The target was a nucleotidyltransferase domain-containing protein from Ignavibacteriota, whose residues carry no prefix below: MVTEKEKILKFLNNNKLKLSQDFGVDKIGLFGSYLNNSQNENSDVDILIEVRKEFKKYNYYYELKKFLETNIDKEVDIVYKDAINPLINMEIQKDIVYV

The starting binder was an antibody Fv, heavy chain H: and light chain L:, each numbered sequentially: VH: EVQLVESGGGLIQPGGSLRLSCAASGLTLRSYPMSWVRQAPGKGLEWVSVILNSYITNYADSVKGRFTISRDNSKNTLYLQMNSLRAEDTAVYYCARDGGKKGSWGQGTLVTVSS VL: DIQMTQSPSSLSASVGDRVTITCQASQDTNQGANWYQQKPGKAPKLLIYDNNKLHTGVPSRFSGSGSGTDFTFTISSLQPEDIATYYCQQPDIGSMTFGQGTRLEIK

This is the structural model for those sequences.
Amino acid sequence: MVTEKEKILKFLNNNKLKLSQDFGVDKIGLFGSYLNNSQNENSDVDILIEVRKEFKKYNYYYELKKFLETNIDKEVDIVYKDAINPLINMEIQKDIVYV
Amino acid sequence: EVQLVESGGGLIQPGGSLRLSCAASGLTLRSYPMSWVRQAPGKGLEWVSVILNSYITNYADSVKGRFTISRDNSKNTLYLQMNSLRAEDTAVYYCARDGGKKGSWGQGTLVTVSS
Amino acid sequence: DIQMTQSPSSLSASVGDRVTITCQASQDTNQGANWYQQKPGKAPKLLIYDNNKLHTGVPSRFSGSGSGTDFTFTISSLQPEDIATYYCQQPDIGSMTFGQGTRLEIK
């Protein structure tokens, strides 16, 4: 049985080139409830990214969020590693899978 | 059409608390960065706070530790919890969708902090 | 925090004049500037986003340009209804910063 975690990770891995070319994504990882299989119907898919400087704009944020949500068919939270509290990042790094 | 309607403003004494609400229609709040921006009487626009999601929130230094931005996606409503209010917090408070191509603002709610 | 320094703080011009307002960011965040119009008693209204893109329904006499830390807003031929205060704003992921505003009056 393929879990939601496995489906999401496969999608991200299969689209690494597009994510890099169209959205400037250098690193992308899954964390949160979908990573540890504790999600419910109201859970967002939590995705941590590092992007090239020229792609760190609200327009790209909106378009990336739309792309991911359309293809994953779930609500997505995009988290910029360099825009969060360092302590929160330390907690995320304990349970994250990069593709 | 997008509508953002603020409420919860009023007259409050220094040290008091208020919670502002911003009800949205014509857009899904969770899809956009959302901000509170305030304007003291006769003054310019001052950004107060922004929320992208539960991991990315931020505040102007003048309100950090006293104000909390949040949203309830099931109610499509943005909130600003304001604690330890001071006279200098007197302003019209706007909720605003981050500009980009589709920027929009509410009409504002007045908060007056005085004795 | 990023500071946006807007100039002039006020100006007076005649109908038909070309009006230019400038804005300078304290550091380059690689973000485009937005420009807002606020008429007395009204909420701000977006005119220009991402340096030079017109928001829907905005007349073509409004334009913007800039890069790095220096941004410019222009009204090519001032109209009576353009009396307002204008603000530049540079978004950054996780924050927003506004210029101090430019009050524009018609002579």
């Amino acid at each position: 049985m393929v879990t939601e975690k496995e489906k999401i990770l496969k999608f991200l891995n299969n689209n690494k080139l597009k994510l890099s070319q169209d959205f400037g994504v250098d690193k992308i990882g899954l964390f949160g409830s979908y990573l540890n299989n504790s999600q419910n119907e109201n859970s967002d898919v939590d995705i941590l990214i590092e992007v090239r400087k020229e792609f760190k704009k609200y327009n790209y944020y909106y378009e990336l969020k739309k792309f991911l949500e359309t293809n994953i068919d779930k609500e997505v939270d995009i988290v910029y590693k360099d825009a969060i509290n360092p302590l929160i990042n330390m907690e995320i790094q304990k349970d994250i899978v990069y593709v | 059409e997008v509508q953002l309607v603020e409420s919860g403003g009023g007259l409050i004494q220094p040290g008091g608390s208020l919670r502002l609400s911003c009800a949205a229609s014509g857009l899904t709040l969770r899809s956009y960065p959302m901000s509170w921006v305030r304007q003291a009487p006769g003054k310019g626009l001052e950004w107060v706070s922004v929320i992208l999601n539960s991991y990315i929130t931020n505040y102007a230094d003048s309100v950090k530790g006293r104000f909390t931005i949040s949203r309830d996606n099931s109610k499509n409503t943005l909130y600003l919890q304001m604690n330890s209010l001071r006279a200098e917090d007197t302003a019209v408070y706007y909720c605003a969708r981050d500009g980009g191509k589709k920027g929009s603002w509410g009409q504002g709610t007045l908060v007056t902090v005085s004795s | 925090d990023i500071q946006m320094t807007q100039s002039p703080s006020s100006l007076s011009a005649s109908v038909g004049d070309r009006v230019t307002i400038t804005c300078q960011a304290s550091q380059d965040t690689n973000q485009g500037a937005n420009w807002y119009q606020q008429k007395p008693g009204k909420a701000p209204k977006l005119l220009i986003y991402d340096n030079n893109k017109l928001h829907t329904g905005v007349p073509s006499r409004f334009s913007g340009s800039g890069s790095g830390t220096d941004f410019t807003f222009t009204i090519s031929s001032l109209q009576p209804e353009d009396i307002a205060t204008y603000y530049c704003q540079q978004p950054d992921i996780g924050s927003m910063t506004f210029g101090q505003g430019t009050r524009l009056e018609i002579k």

No binding was measured here; the structures and all the effects described are the output of a structure prediction model.

## Mutant 1: H:p.Tyr55Glu

Shown here is the starting design, the first template, carrying H:p.Tyr55Glu, which was predicted to bind the target far less well than the template. In the template, H:Tyr55 in CDR-H2 lay against Phe31, Asp46 and Val79 of the target and hydrogen-bonded to Asp46. With glutamate, the model settled on no reliable placement of the binder, so no new contacts could be read. A likely reason is that glutamate has no aromatic ring to cover Phe31 and Val79, and brings a negative charge towards Asp46. The change was dropped.

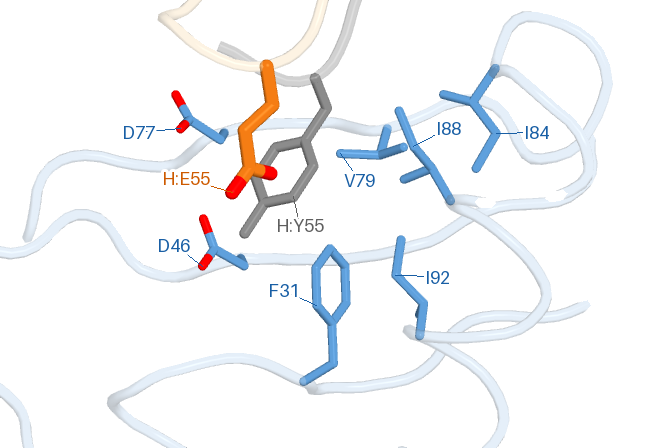
Close-up of H:p.Tyr55Glu laid onto the earlier design's pose, with the old side chain in gray, the new one in orange and target residues, among them Phe31, Asp46 and Val79, in blue. The close-ups each come from a single predicted structure, whose polar contacts are dashed; the discussion ignores those that don't recur across predictions.

## Mutant 2: L:p.Asp28Ala

Upon L:p.Asp28Ala, the complex with the target was predicted to form about as readily as before. L:Asp28, in CDR-L1, had only brushed against the target's Lys53, and alanine made no lasting contact at all. Nearby, the side chain of L:Gln31 lost its hydrogen bond to the backbone of Lys56. The original aspartate side chain probably contributed little, its charge being only loosely engaged with the lysine. The template stayed as it was.

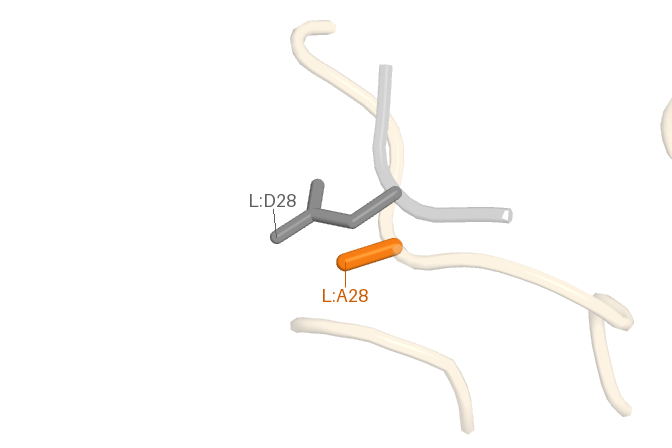
Close-up of L:p.Asp28Ala, where no target residue is close enough to be drawn.

## Mutant 3: H:p.Arg30Ile

A change was made to the binder: H:p.Arg30Ile. The predicted outcome for binding was a decline. In CDR-H1 of the template, H:Arg30 rested on the target's Glu75 and formed a salt bridge with it. Isoleucine came only loosely near Asp44, Lys65 and Glu75. The loss probably reflects charge: a greasy side chain cannot pair with an acidic one. Arginine was kept.

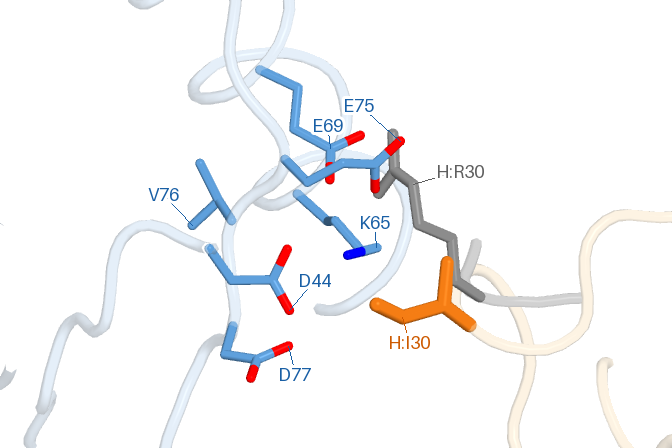
Close-up of H:p.Arg30Ile, with target residues including Asp44, Lys65 and Glu75.

## Mutant 4: H:p.Lys102Arg

With H:p.Lys102Arg, the predicted affinity of the binder for the target rose. H:Lys102, in CDR-H3, had made no lasting contact with the target. Arginine hydrogen-bonded to Asn59, lay against Tyr62 and formed a salt bridge with Glu63. Both side chains are positively charged, so charge alone does not account for the gain; arginine's larger, flatter end group, able to form several hydrogen bonds, may do so. This mutant became the template.

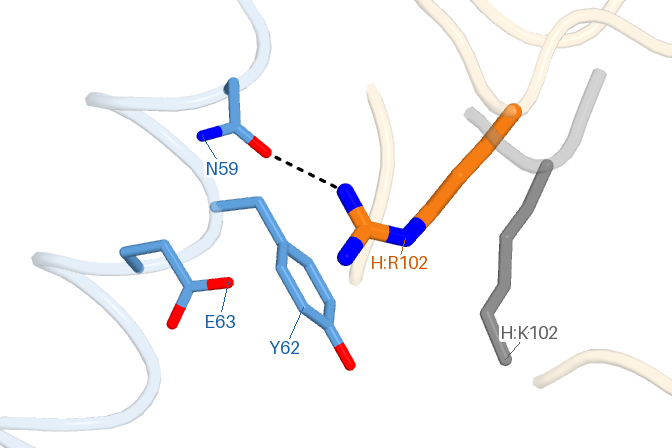
Close-up of H:p.Lys102Arg, with target residues Asn59, Tyr62 and Glu63.

## Mutant 5: H:p.Gly99Arg

Judged against the template, the H:p.Gly99Arg mutant's predicted hold on the target was looser. H:Gly99, in CDR-H3, had sat loosely by the target's Tyr58, and the arginine that replaced it found no lasting partner. Elsewhere, H:Tyr32 and H:Arg102 both lost their packing against Tyr62, and L:Gln31 lost its hydrogen bond to the backbone of Lys56. Exchanging the smallest residue for a long, charged one may have disturbed the neighbouring contacts. Glycine was kept.

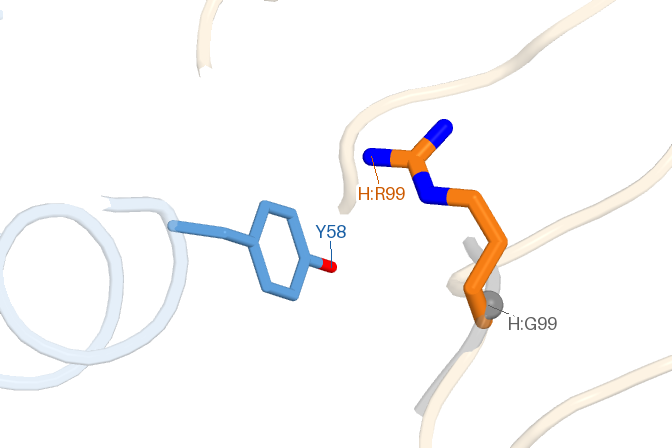
Close-up of H:p.Gly99Arg, the old binder laid onto the new pose, with target residue Tyr58.

## Mutant 6: H:p.Pro33Phe

Modelled against the target, mutant H:p.Pro33Phe showed about the same predicted affinity as the template. H:Pro33, in CDR-H1, packed against Tyr58 and Tyr61 of the target. Phenylalanine kept both contacts, and its backbone added a hydrogen bond to Tyr62. H:Tyr55 also reached Ile92, and the backbone of H:Asp98 hydrogen-bonded to Tyr62, while H:Ile56 lost its packing on Val79. The contacts do not explain why these additions brought no predicted benefit. Proline stayed in the template.

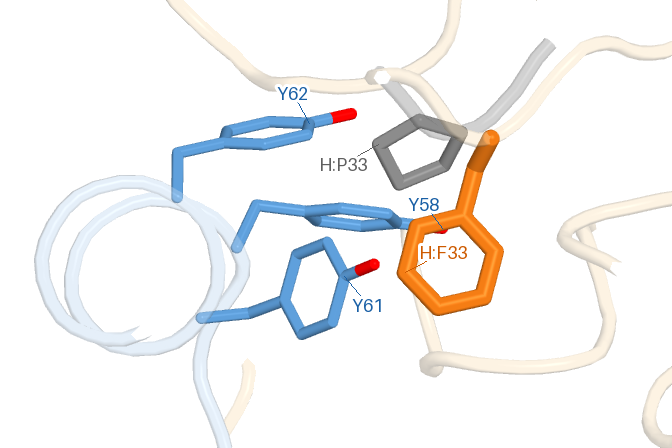
Close-up of H:p.Pro33Phe, with target residues Tyr58, Tyr61 and Tyr62.

## Mutant 7: L:p.Gln31Leu

Shown here is the template carrying L:p.Gln31Leu, which was predicted to outperform it in binding the target. In CDR-L1, the side chain of L:Gln31 had hydrogen-bonded to the backbone of Lys56 and rested on Lys57. Leucine packed on Glu54 and Lys57, and its backbone hydrogen-bonded to Lys57. L:Ile93 gained a backbone-to-backbone hydrogen bond with Lys56, though L:Pro91 lost its packing on Tyr58. Leucine probably suits the carbon-rich stretches of these long target side chains better than a polar amide does. The change was carried forward.

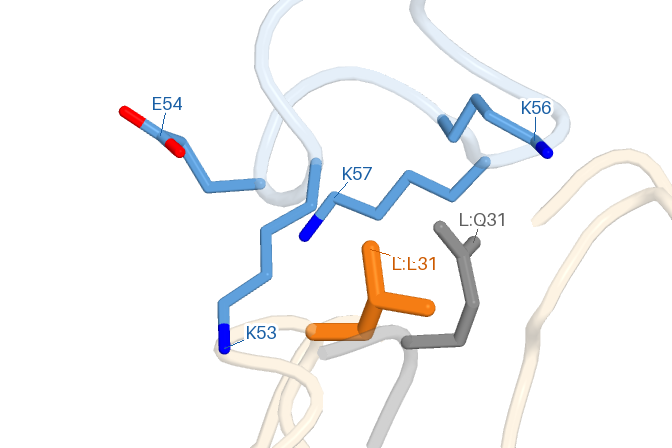
Close-up of L:p.Gln31Leu, with target residues Lys53, Glu54, Lys56 and Lys57.

## Mutant 8: H:p.Gly100Arg/L:p.Leu31Phe

Upon H:p.Gly100Arg/L:p.Leu31Phe, the complex with the target was predicted to form far less readily. H:Gly100, in CDR-H3, had sat loosely by the target's Tyr58, while L:Leu31 packed on Glu54 and Lys57 and hydrogen-bonded to Lys57 through its backbone. With both changes, the model gave no dependable pose. Both side chains are much bulkier than those they replaced, which may have upset the fit, but this mutant cannot show which change did the harm. Neither was kept.

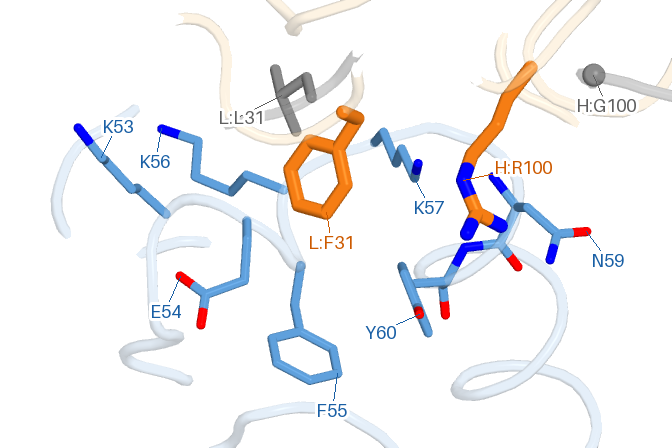
Close-up of H:p.Gly100Arg/L:p.Leu31Phe laid onto the earlier design's pose, with target residues including Glu54, Lys56, Lys57 and Asn59.

## Mutant 9: H:p.Asp98Pro

A change was made to the binder: H:p.Asp98Pro. The predicted outcome for binding was essentially no change. In this template, H:Asp98 of CDR-H3 made only slight contact with the target's Tyr58, whereas proline packed against it. L:Leu31 also packed on Lys56, the backbones of L:Gly94 and L:Ser95 hydrogen-bonded to Tyr58, and H:Arg30 no longer sat near the like-charged Lys65. The contacts look richer, yet they do not explain the flat result. Aspartate remained.

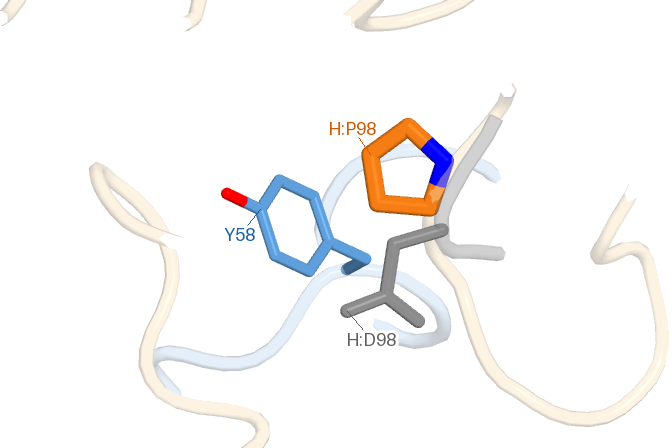
Close-up of H:p.Asp98Pro, with target residue Tyr58.

## Mutant 10: H:p.Tyr55Gly

With H:p.Tyr55Gly, the predicted affinity of the binder for the target fell sharply. H:Tyr55 still packed on Phe31, Asp46 and Val79 in this template and hydrogen-bonded to Asp46. Glycine has no side chain to do any of this, and the model again found no trustworthy pose. As glutamate had also failed here, the shared cause is probably the loss of tyrosine's aromatic ring and hydroxyl. Tyrosine was kept.

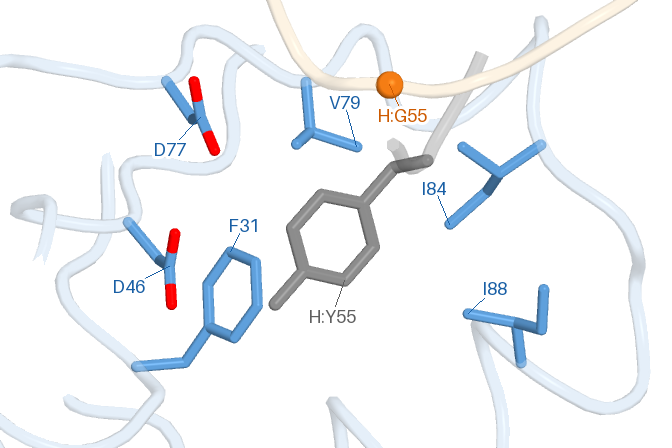
Close-up of H:p.Tyr55Gly laid onto the earlier design's pose, with target residues including Phe31, Asp46 and Val79.

## Mutant 11: H:p.Asn53Ala

Judged against the template, the H:p.Asn53Ala mutant's predicted hold on the target was far looser. H:Asn53, in CDR-H2, packed on the target's Asp77, and its side chain hydrogen-bonded to the backbone of Ile78. With alanine, no convincing pose emerged. Alanine's methyl group cannot form that hydrogen bond, which probably accounts for much of the loss. Asparagine was kept.

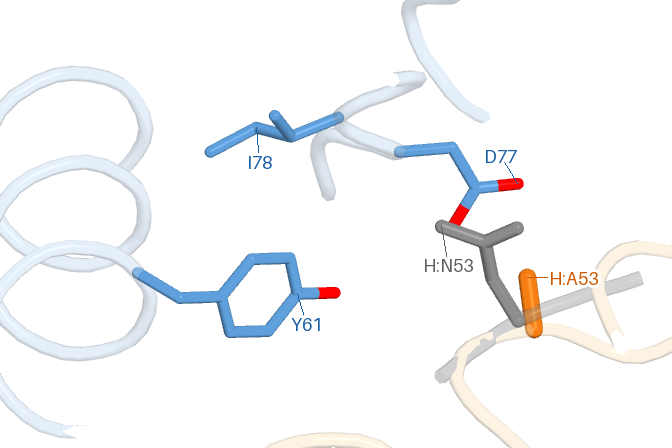
Close-up of H:p.Asn53Ala laid onto the earlier design's pose, with target residues Tyr61, Asp77 and Ile78.

## Mutant 12: L:p.Leu31Phe

Modelled against the target, mutant L:p.Leu31Phe showed a predicted loss in affinity. Phenylalanine packed on Glu54, Lys56 and Lys57, but the backbone hydrogen bond that L:Leu31 had made to Lys57 was gone. L:Asn30 lost its packing on Glu54, and L:Asp50 its salt bridge with Lys57; H:Arg30 also moved away from the like-charged Lys65. The bulkier ring may have crowded its neighbours. On its own this change still allowed a confident pose, so the heavier loss in Mutant 8 probably needed H:p.Gly100Arg as well. Leucine was kept.

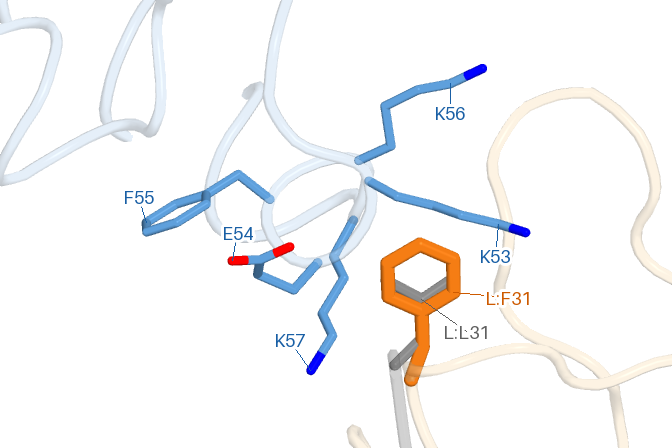
Close-up of L:p.Leu31Phe, with target residues including Glu54, Lys56 and Lys57.

## Mutant 13: L:p.Asp92Glu

Shown here is the template carrying L:p.Asp92Glu, which was predicted to outperform it in binding the target. L:Asp92, in CDR-L3, had touched the target's Lys56 only lightly; glutamate lightly touched both Lys56 and Tyr58. L:Leu31 now also packed on Lys56, and the backbone of L:Ser95 hydrogen-bonded to Tyr58. Glutamate keeps the negative charge on a longer side chain, which may suit the nearby lysine, though such slight contacts explain the gain only in part. This mutant became the template.

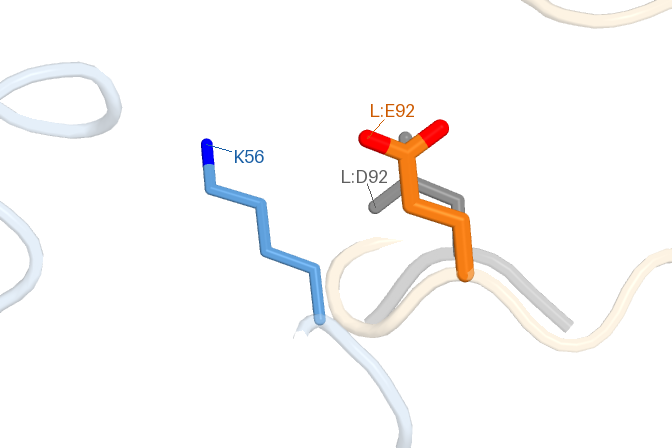
Close-up of L:p.Asp92Glu, with target residue Lys56.

## Mutant 14: H:p.Pro33Ala/L:p.Pro91Glu

Upon H:p.Pro33Ala/L:p.Pro91Glu, the complex with the target was predicted to form more readily. H:Pro33 had packed on Tyr58 and Tyr61; alanine kept only Tyr58, while its backbone hydrogen-bonded to Tyr62. In CDR-L3, L:Pro91 had sat loosely by Lys56, Lys57 and Tyr58, and glutamate packed on Tyr58. H:Leu52 exchanged Tyr80 for Tyr58, the backbone of H:Asp98 hydrogen-bonded to Tyr62, and H:Arg102 hydrogen-bonded to Asn59. L:Ser95 lost its backbone hydrogen bond to Tyr58. Glutamate's negative charge may suit this lysine-rich edge, but the two changes were never separated, so neither can claim the gain. Both were carried forward.

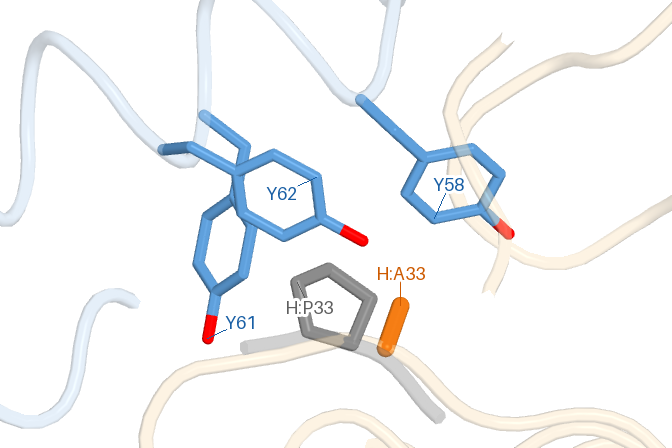
Close-up of H:p.Pro33Ala, with target residues Tyr58, Tyr61 and Tyr62.

## Mutant 15: H:p.Ser54Asp

A change was made to the binder: H:p.Ser54Asp. The predicted outcome for binding was about the same as the template's. H:Ser54, in CDR-H2, had touched the target's Asp77 only lightly, and aspartate placed a second negative charge close to it. Some repulsion would be expected, but it was evidently too weak to shift the prediction. Serine stayed.

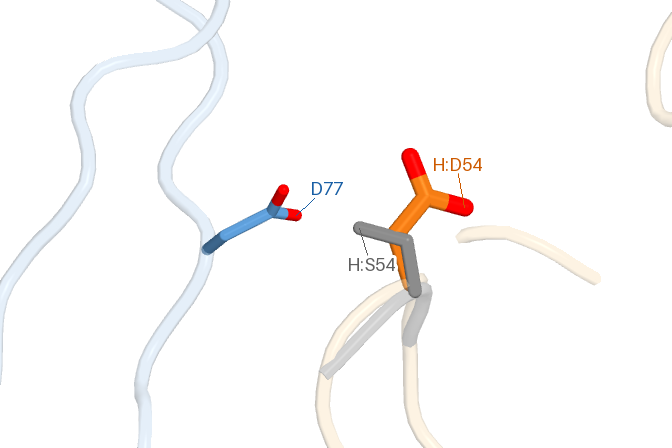
Close-up of H:p.Ser54Asp, with target residue Asp77.

## The best design

The overall best was Mutant 14, which carried H:p.Pro33Ala/H:p.Lys102Arg/L:p.Gln31Leu/L:p.Pro91Glu/L:p.Asp92Glu and was predicted to bind far better than the starting design: VH: EVQLVESGGGLIQPGGSLRLSCAASGLTLRSYAMSWVRQAPGKGLEWVSVILNSYITNYADSVKGRFTISRDNSKNTLYLQMNSLRAEDTAVYYCARDGGKRGSWGQGTLVTVSS VL: DIQMTQSPSSLSASVGDRVTITCQASQDTNLGANWYQQKPGKAPKLLIYDNNKLHTGVPSRFSGSGSGTDFTFTISSLQPEDIATYYCQQEEIGSMTFGQGTRLEIK

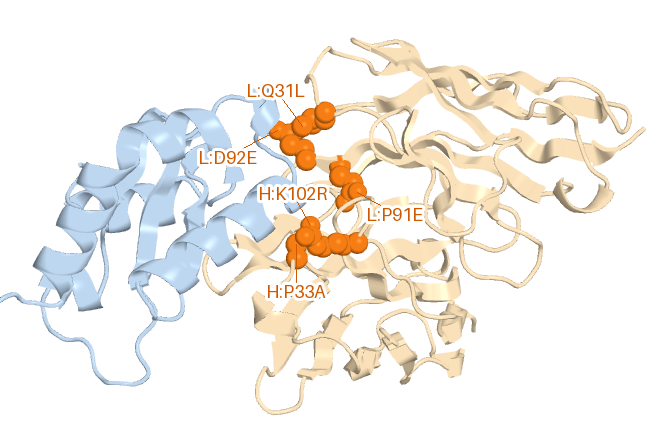
The whole final complex, with the target in pale blue, the binder in pale orange and the side chains that differ from the start as orange spheres.

## What this target wants from a binder

The predictions favored a heavy chain anchored by CDR-H2. H:55 called for tyrosine, against Phe31, Val79 and Asp46; neither glutamate nor glycine would serve. H:53 called for asparagine, whose side chain hydrogen-bonds to the backbone of Ile78. H:30 needed a positive charge facing the target's acidic residues, Glu75 above all, and H:102 favored arginine over lysine, beside Asn59 and Tyr62.

On the light chain, L:31 favored leucine, a mid-sized greasy side chain, over both polar glutamine and bulky phenylalanine. Around Lys56 and Lys57, negative charge looked welcome: glutamate beat aspartate at L:92, and glutamate at L:91 came with a gain, though alongside alanine at H:33. That small residue's own value remains open, since phenylalanine there merely matched proline.

The predictions advised against arginine at H:99, and cast doubt on it at H:100, where it was tried only alongside another harmful change. L:28, H:54 and H:98 tolerated the single substitutions tried, so they seem less promising places to look for large gains.